# Mutating a minibinder against SsgA

The target was the sporulation and cell division protein SsgA from Nocardioidaceae.

Target sequence: MARVVVDTAGWIRGETDAETVEVQMRYDPADPLAVTLAVRGPQGEDTWVFGRDLLADGLRSMVPVGEGAVQVQATSVLTEVSRADSSGAVTVLRLPWWNTREFIRLSQSEVPRGRELCDVDSWVTALTATQEP

Starting binder sequence: MSESVKEIIKKLKETGDPEIMKRFMLEAGKSPKFMKLVQKVVEEYPLTPDNFFKEGFDILEEHPELLKDVMEFLEENKEELEKLFN

The predicted pose of the binder on its target:
């Protein structure tokens, strides 16, 4: 199983400014439930870590998916990922939809959704839940 | 605008092939310039993956300054984009 890396451009909006940024989407099978978005702007790199299923479900949703600090939605060809900090300030990252979908597809070809924690017991459980009912 | 860029636009508007559209957007999504253009458009028009190539070009016809920027992007990337249509 291999790490997945997809490089894109993005758009980020904070309180005062909006700007284009470089975004690297990363998935590591060793941390199979999470994705990382490395956002590189003029002030350096910031990383956003959240659930792969949240990103995947948000790509298919016209309304926000998620709870708490991170929400994802795809109202257009730009997928929106929003993140609130501890003060409640919200930063919005917009990503090209096709590139984000391709990243998810590649990550799921390495570790399928629902099989992220597969060991002998989990593998048997997954077979009975997925293939037999 | 160059004739090869005009032909690329025509083929993108006429194609129903999702694979060609996907390959175009995967290349375009690496471009900060293209992302800035798309950001400007989606603030006013709800462009979705299903309607992007058809309605997007109609919108550009009404906005010459955005069309100029799109044409520049296509010229700068035409070698890669022409490979889509081999």
């Amino acid at each position: 199983m291999a790490r997945v890396v997809v490089d894109t451009a993005g758009w980020i909006r904070g309180e005062t400014d909006a700007e284009t940024v470089e975004v690297q989407m990363r998935y590591d099978p060793a941390d199979p439930l999470a994705v990382t978005l490395a956002v590189r702007g003029p002030q350096g790199e910031d990383t956003w870590v959240f659930g792969r299923d949240l990103l995947a479900d948000g790509l298919r949703s016209m309304v926000p998916v998620g709870e708490g600090a991170v929400q994802v939605q795809a109202t257009s060809v730009l997928t929106e990922v929003s993140r609130a900090d501890s003060s409640g300030a919200v930063t919005v990252l917009r990503l090209p939809w096709w590139n984000t979908r391709e990243f998810i597809r590649l990550s799921q070809s390495e570790v399928p959704r629902g099989r992220e924690l597969c060991d002998v017991d989990s593998w048997v459980t997954a077979l009975t839940a997925t293939q037999e009912p | 605008m160059s004739e090869s860029v005009k032909e690329i636009i025509k083929k993108l508007k006429e194609t129903g092939d999702p694979e060609i559209m996907k390959r175009f957007m995967l290349e375009a999504g690496k471009s900060p310039k293209f992302m800035k253009l798309v950001q400007k458009v989606v603030e006013e028009y709800p462009l979705t993956p299903d309607n992007f190539f058809k309605e997007g070009f109609d919108i550009l016809e009404e906005h010459p300054e955005l069309l100029k920027d799109v044409m520049e992007f296509l010229e700068e990337n035409k070698e890669e984009l022409e490979k889509l249509f081999n």

All structures here were modelled, so every effect on binding is a prediction rather than a measurement.

## L26→N + M35→Q

With L26→N + M35→Q, predicted affinity decreased sharply. Binder L26 had rested against target W98, N99 and E102, and binder M35 against target A9, L78, L95 and P96. The mutant could not be docked reliably, perhaps because polar amides replaced hydrophobic anchors, though neither mutation was tested alone. The starting design remained the running best.

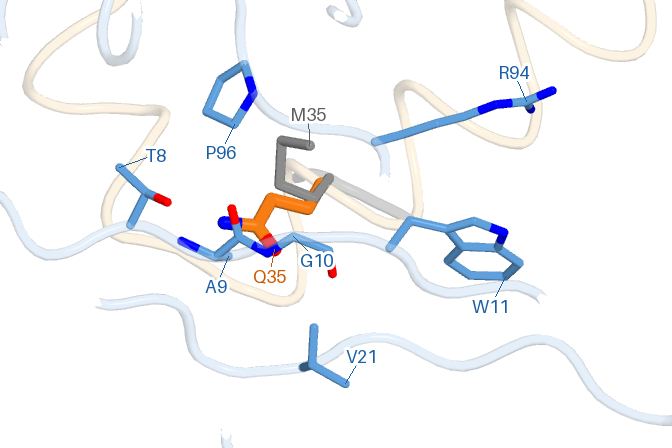
M35→Q overlaid on the earlier pose near target A9, W11 and P96, with the old side chain gray, the new one orange and target residues blue. The close-ups each come from a single predicted structure, whose polar contacts are dashed; the description keeps to bonds found in a majority of the models.

## M21→K

M21→K was predicted to be helpful. Neither side chain, in binder helix 2, made lasting contact with the target. Binder M35 newly reached target G10, but the contacts offered no clear explanation. This mutant became the running best.

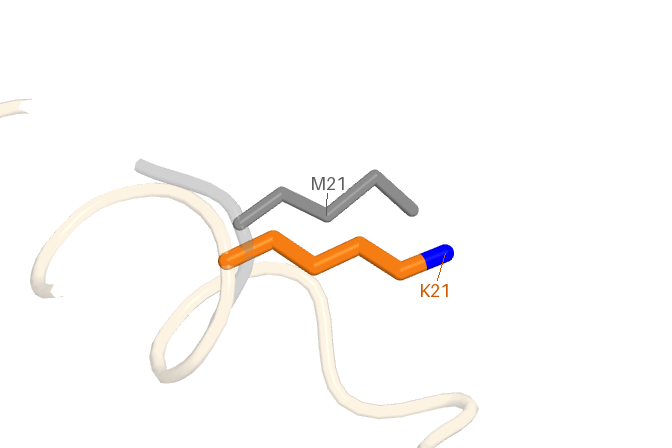
M21→K, with no target residue near enough to draw.

## M25→Q

The M25→Q mutant was expected to be a much weaker binder and was set aside. Methionine, in helix 2, had lain against target W98. Glutamine kept that contact and added a hydrogen bond, which apparently could not make up for a less hydrophobic surface against the indole ring.

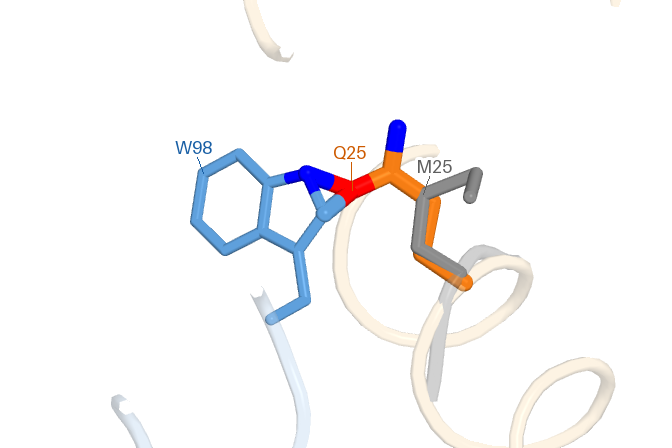
M25→Q beside target W98.

## V42→N

The predicted effect of V42→N was negative. Valine, in helix 3, had fitted against target S76 and L78. Asparagine hydrogen-bonded to S76 but gave up that packing, suggesting that nonpolar contact was worth more here. Valine was kept.

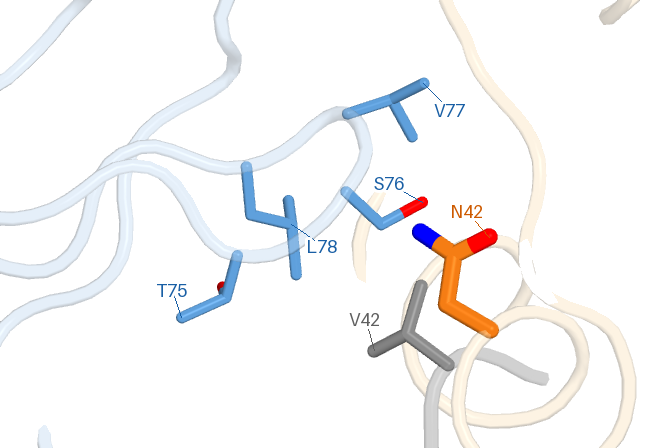
V42→N near target S76 and L78.

## V42→A

V42→A also made the modelled interface deteriorate, and was dropped. Alanine only grazed target S76 and L78, so the position seemed to need enough bulk to reach them as well as nonpolar character.

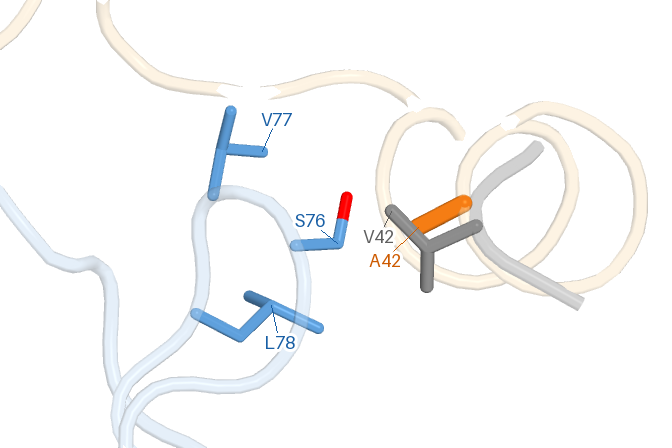
V42→A near target S76, V77 and L78.

## E43→S

E43→S was predicted to be harmless, but no improvement on the running best. Neither glutamate nor serine at this helix 3 position engaged the target consistently, so there was probably little to lose.

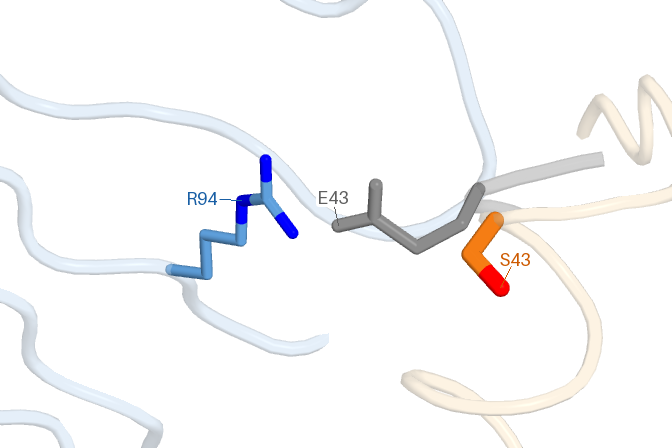
E43→S near target R94.

## K36→R

Predicted affinity stayed about the same with K36→R, which was not retained. Both long, positive side chains merely brushed target T20 from helix 3.

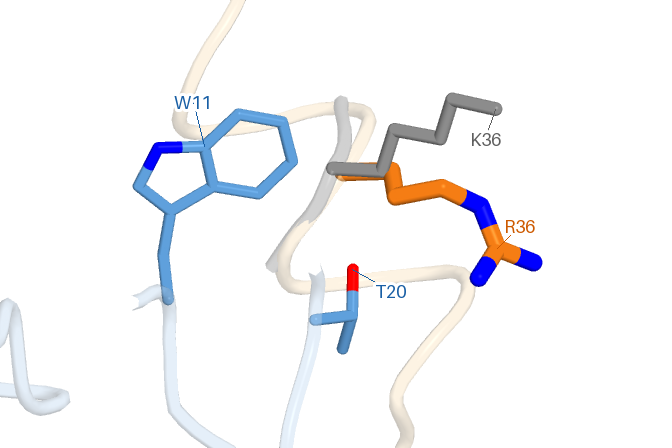
K36→R near target W11 and T20.

## M25→Y + M35→I

The combination M25→Y + M35→I was predicted to be harmful and was discarded. Tyrosine still met target W98. Isoleucine kept target A9, G10 and P96 and gained W11, but lost L78 and L95, while binder Q39 no longer lay against target R94. The shorter, branched isoleucine may have lacked methionine's reach, although the tyrosine could equally have been responsible.

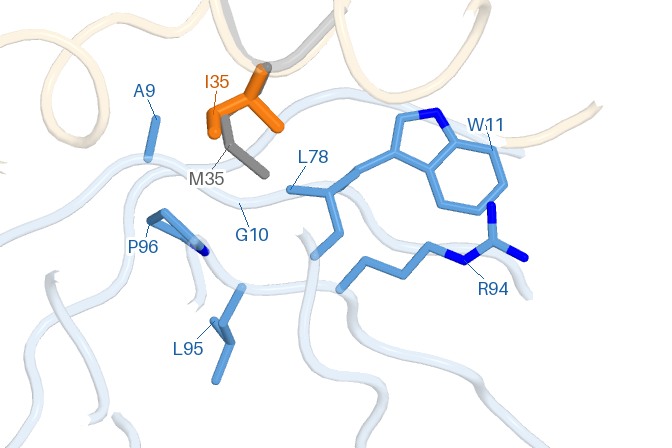
M35→I among target A9, W11, L78, L95 and P96.

## L26→H + G29→S

For L26→H + G29→S the predicted effect was strongly negative, and neither was kept. No dependable binding arrangement emerged. Histidine put a polar ring where leucine had met target W98, N99 and E102. Serine added a side chain where the binder's glycine had approached closely enough for a backbone hydrogen bond with target A9. Either change could have disturbed the fit of helix 2.

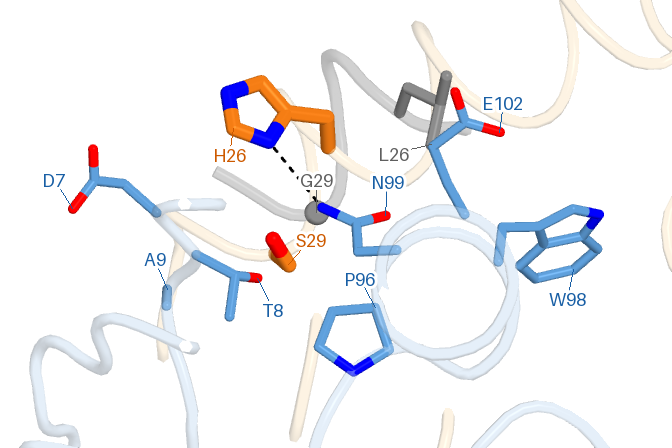
L26→H + G29→S near target A9, W98, N99 and E102.

## P49→K

Predicted affinity decreased with P49→K, so proline stayed. In helix 4, it had nestled against target V77, W97 and W98. Lysine reached the tryptophans but lost V77, suggesting that a compact nonpolar ring suited this patch better than a flexible, charged chain.

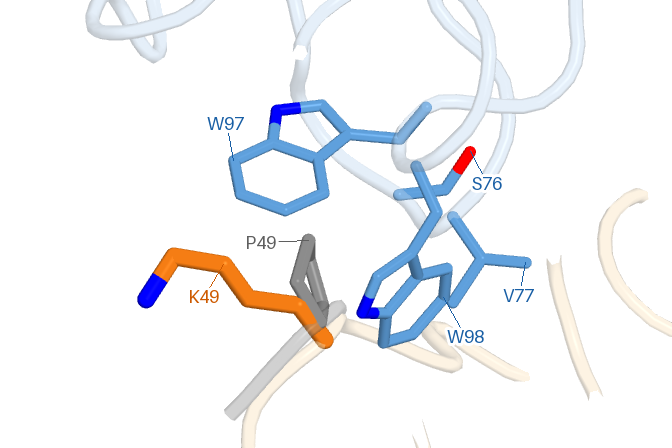
P49→K beside target V77, W97 and W98.

## M25→L

The predicted effect of M25→L was neutral, leaving the running best unchanged. Leucine covered target W98 as methionine had, consistent with a preference for an aliphatic partner. Binder L47 switched its backbone hydrogen bond from target V77 to S76 at no evident cost. That switch had also accompanied M25→Q and V42→A, so it probably did not explain their losses.

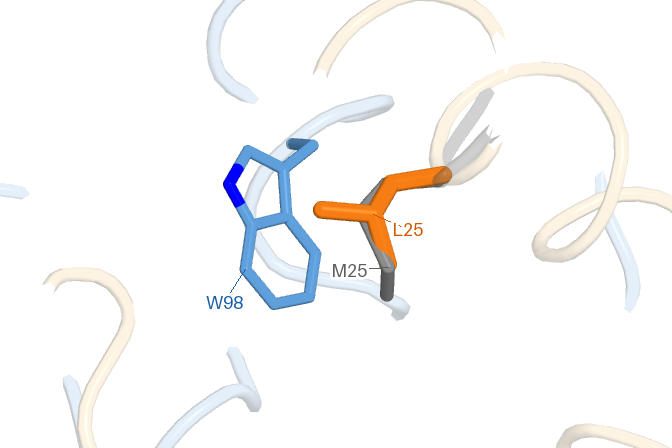
M25→L beside target W98.

## L26→I

The L26→I mutant was expected to bind about as well as the running best and did not replace it. Isoleucine, similar in size and hydrophobicity, preserved the contacts with target W98, N99 and E102, including the backbone hydrogen bond to N99.

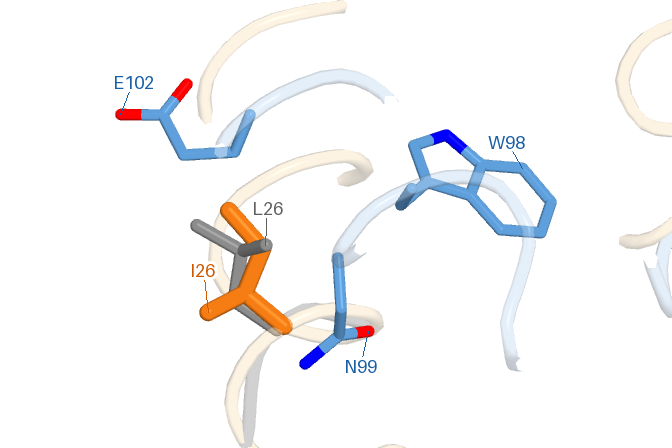
L26→I beside target W98, N99 and E102.

## E43→D + F52→L

The modelled interface deteriorated with E43→D + F52→L, and the pair was dropped. Aspartate gained a salt bridge to target R94, while leucine, in helix 4, still touched target V77 and W98. The smaller leucine may have covered them less fully than phenylalanine, but the two effects could not be separated.

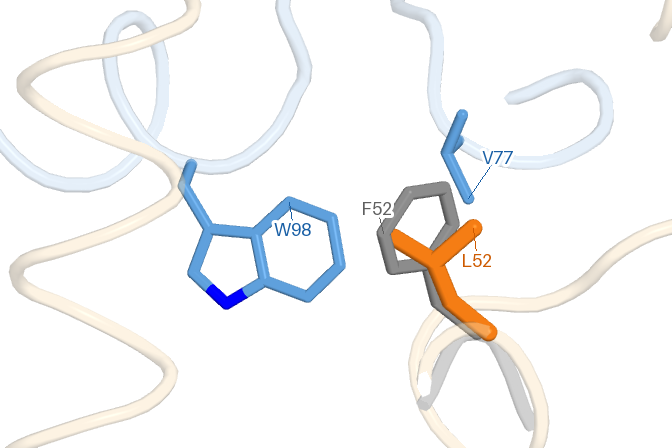
F52→L beside target V77 and W98.

## L47→Q

L47→Q was predicted to be very harmful and was not adopted. This binder loop residue had formed a backbone hydrogen bond with target V77, whereas glutamine made no persistent contact. Binder P49 also lost target W97, and binder F52 lost target W98. The leucine side chain may therefore have held the loop and helix 4 in position.

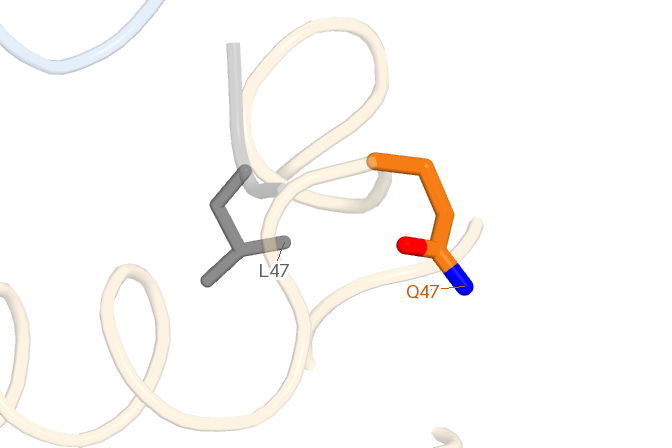
L47→Q, with the old binder overlaid on the new pose and no target residue near enough to draw.

## Q39→F

Predicted affinity increased with Q39→F. Glutamine, in helix 3, had contacted target W11, L78 and R94 and hydrogen-bonded to R94. Phenylalanine gave up that bond but kept those neighbours and added G10, its broad ring plausibly suiting this largely nonpolar strand surface.

Elsewhere, binder M25 gained a backbone hydrogen bond to target N99 and binder F53 reached target W98. Binder L26 drew away from W98, and binder M35 from target G10 and L78. The mutant, carrying M21→K + Q39→F, became the running best.

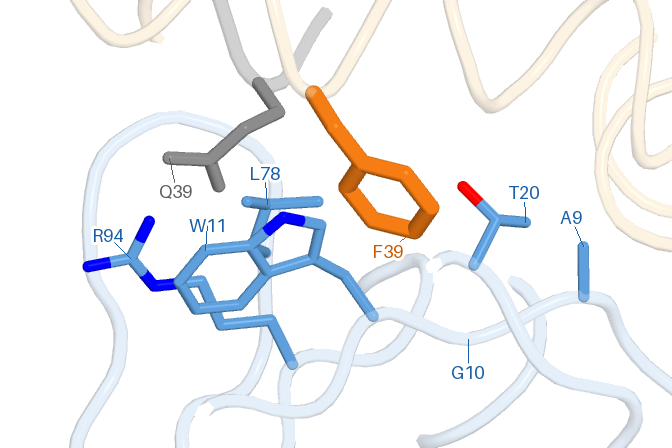
Q39→F among target G10, W11, L78 and R94.

## K22→N

K22→N left predicted affinity essentially unchanged and was not carried forward. Lysine, in helix 2, had formed a salt bridge with target E102 but sat near the like charge of target R105. Asparagine instead touched target W98 and hydrogen-bonded to target R101, so gains and losses may have cancelled.

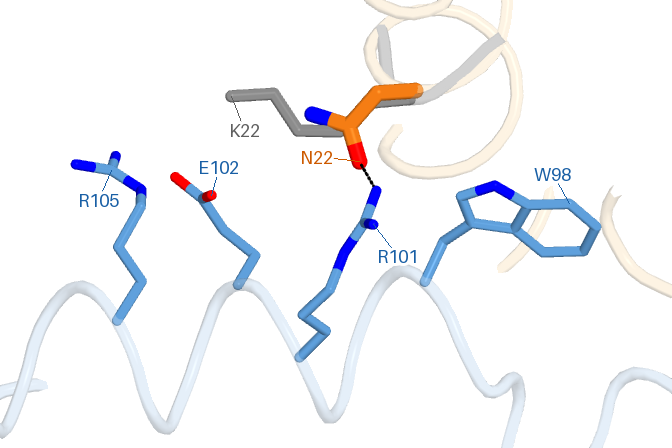
K22→N near target W98, R101, E102 and R105.

## F39→L + V42→Y

The F39→L + V42→Y mutant was expected to be a far weaker binder, so the running best stood. Of phenylalanine's target partners G10, W11, L78 and R94, leucine retained only W11. Tyrosine spread across target T75, S76 and L78, but binder E43 lost a salt bridge to target R94. Lost aromatic coverage at 39, excess bulk at 42, or both could have been the cause.

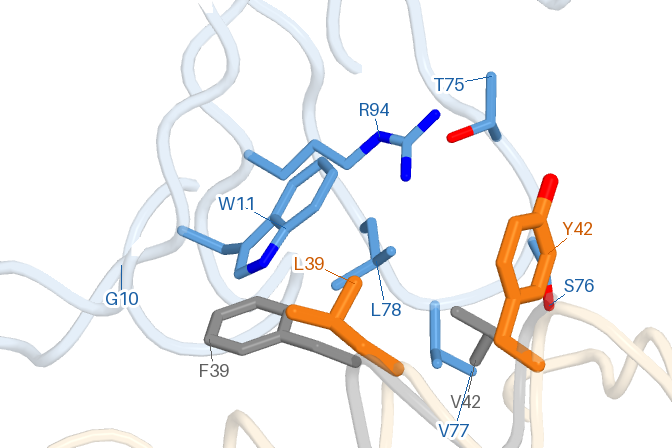
F39→L + V42→Y near target W11, S76, L78 and R94.

## T48→P

The modelled interface deteriorated badly with T48→P, and threonine was kept. This binder loop residue had only skimmed target S76 and V77, and proline skimmed S76 alone. However, binder F52 and F53 both lost target W98. Proline restricts the backbone and lacks an amide hydrogen, so it may have distorted the entry into helix 4.

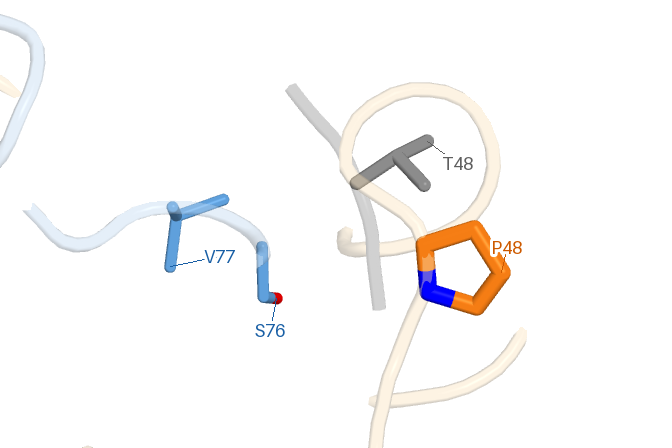
T48→P near target S76 and V77.

## K22→Y + L37→P

The predicted effect of K22→Y + L37→P was positive. Tyrosine lay against target W98 and E102 and hydrogen-bonded to E102, replacing lysine's salt bridge and removing the positive charge near target R105. Position 37, in helix 3, had no regular target contact before or after. Tyrosine was thus the more plausible contributor, but the mutations were never separated, and proline usually strains a helix. Both were carried forward.

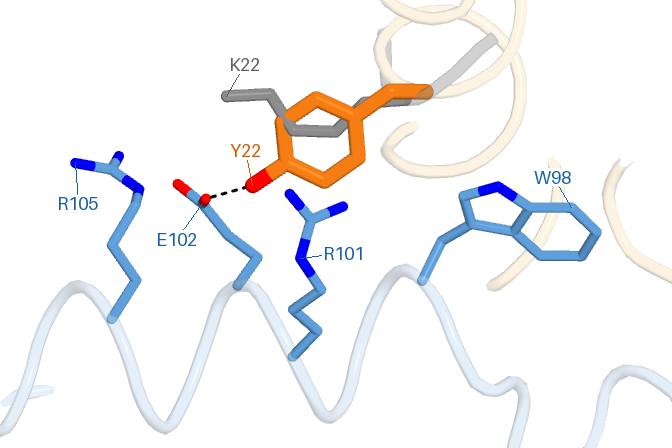
K22→Y near target W98, E102 and R105.

## The final design

The overall best design combined M21→K + K22→Y + L37→P + Q39→F. It was expected to be a much stronger binder than the starting design, and its interface was modelled with confidence.

Final binder sequence: MSESVKEIIKKLKETGDPEIKYRFMLEAGKSPKFMKPVFKVVEEYPLTPDNFFKEGFDILEEHPELLKDVMEFLEENKEELEKLFN

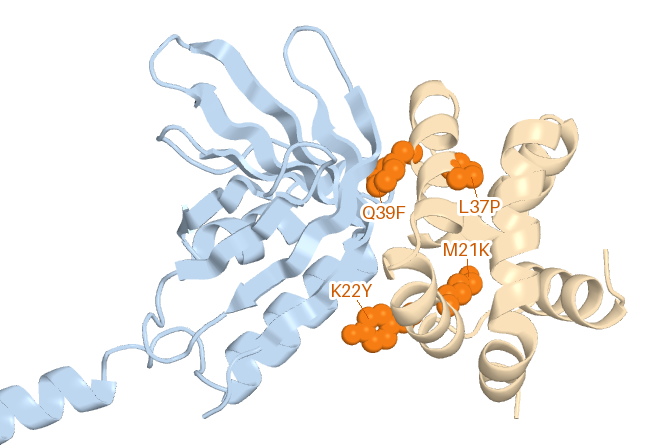
The final complex, with the target pale blue, the binder pale orange and the side chains that differ from the start as orange spheres.

## What SsgA wants from a binder

Around the target helix bearing W98 and E102, the predictions favored methionine or leucine at binder position 25 and leucine or isoleucine at 26. Tyrosine at 22, offering both a ring and a hydrogen bond, was supported only together with P37.

On the target strands bearing A9, G10, W11, L78 and R94, they favored phenylalanine at binder position 39 and a modest hydrophobic side chain, valine, at 42. Binder G29, P32 and M35 completed the contact with target A9, though none was varied alone.

Near target S76, V77, W97 and W98, they favored keeping the binder's L47 and T48 loop, followed by the compact P49 and probably the aromatic F52. Away from the interface, they favored lysine at binder position 21 for no evident reason.

The changes to avoid, according to the models, were polar or charged replacements at binder positions 25, 42, 47 and 49, alanine at 42 and proline at 48. A new hydrogen bond did not rescue predicted affinity when it came at the expense of a hydrophobic side chain.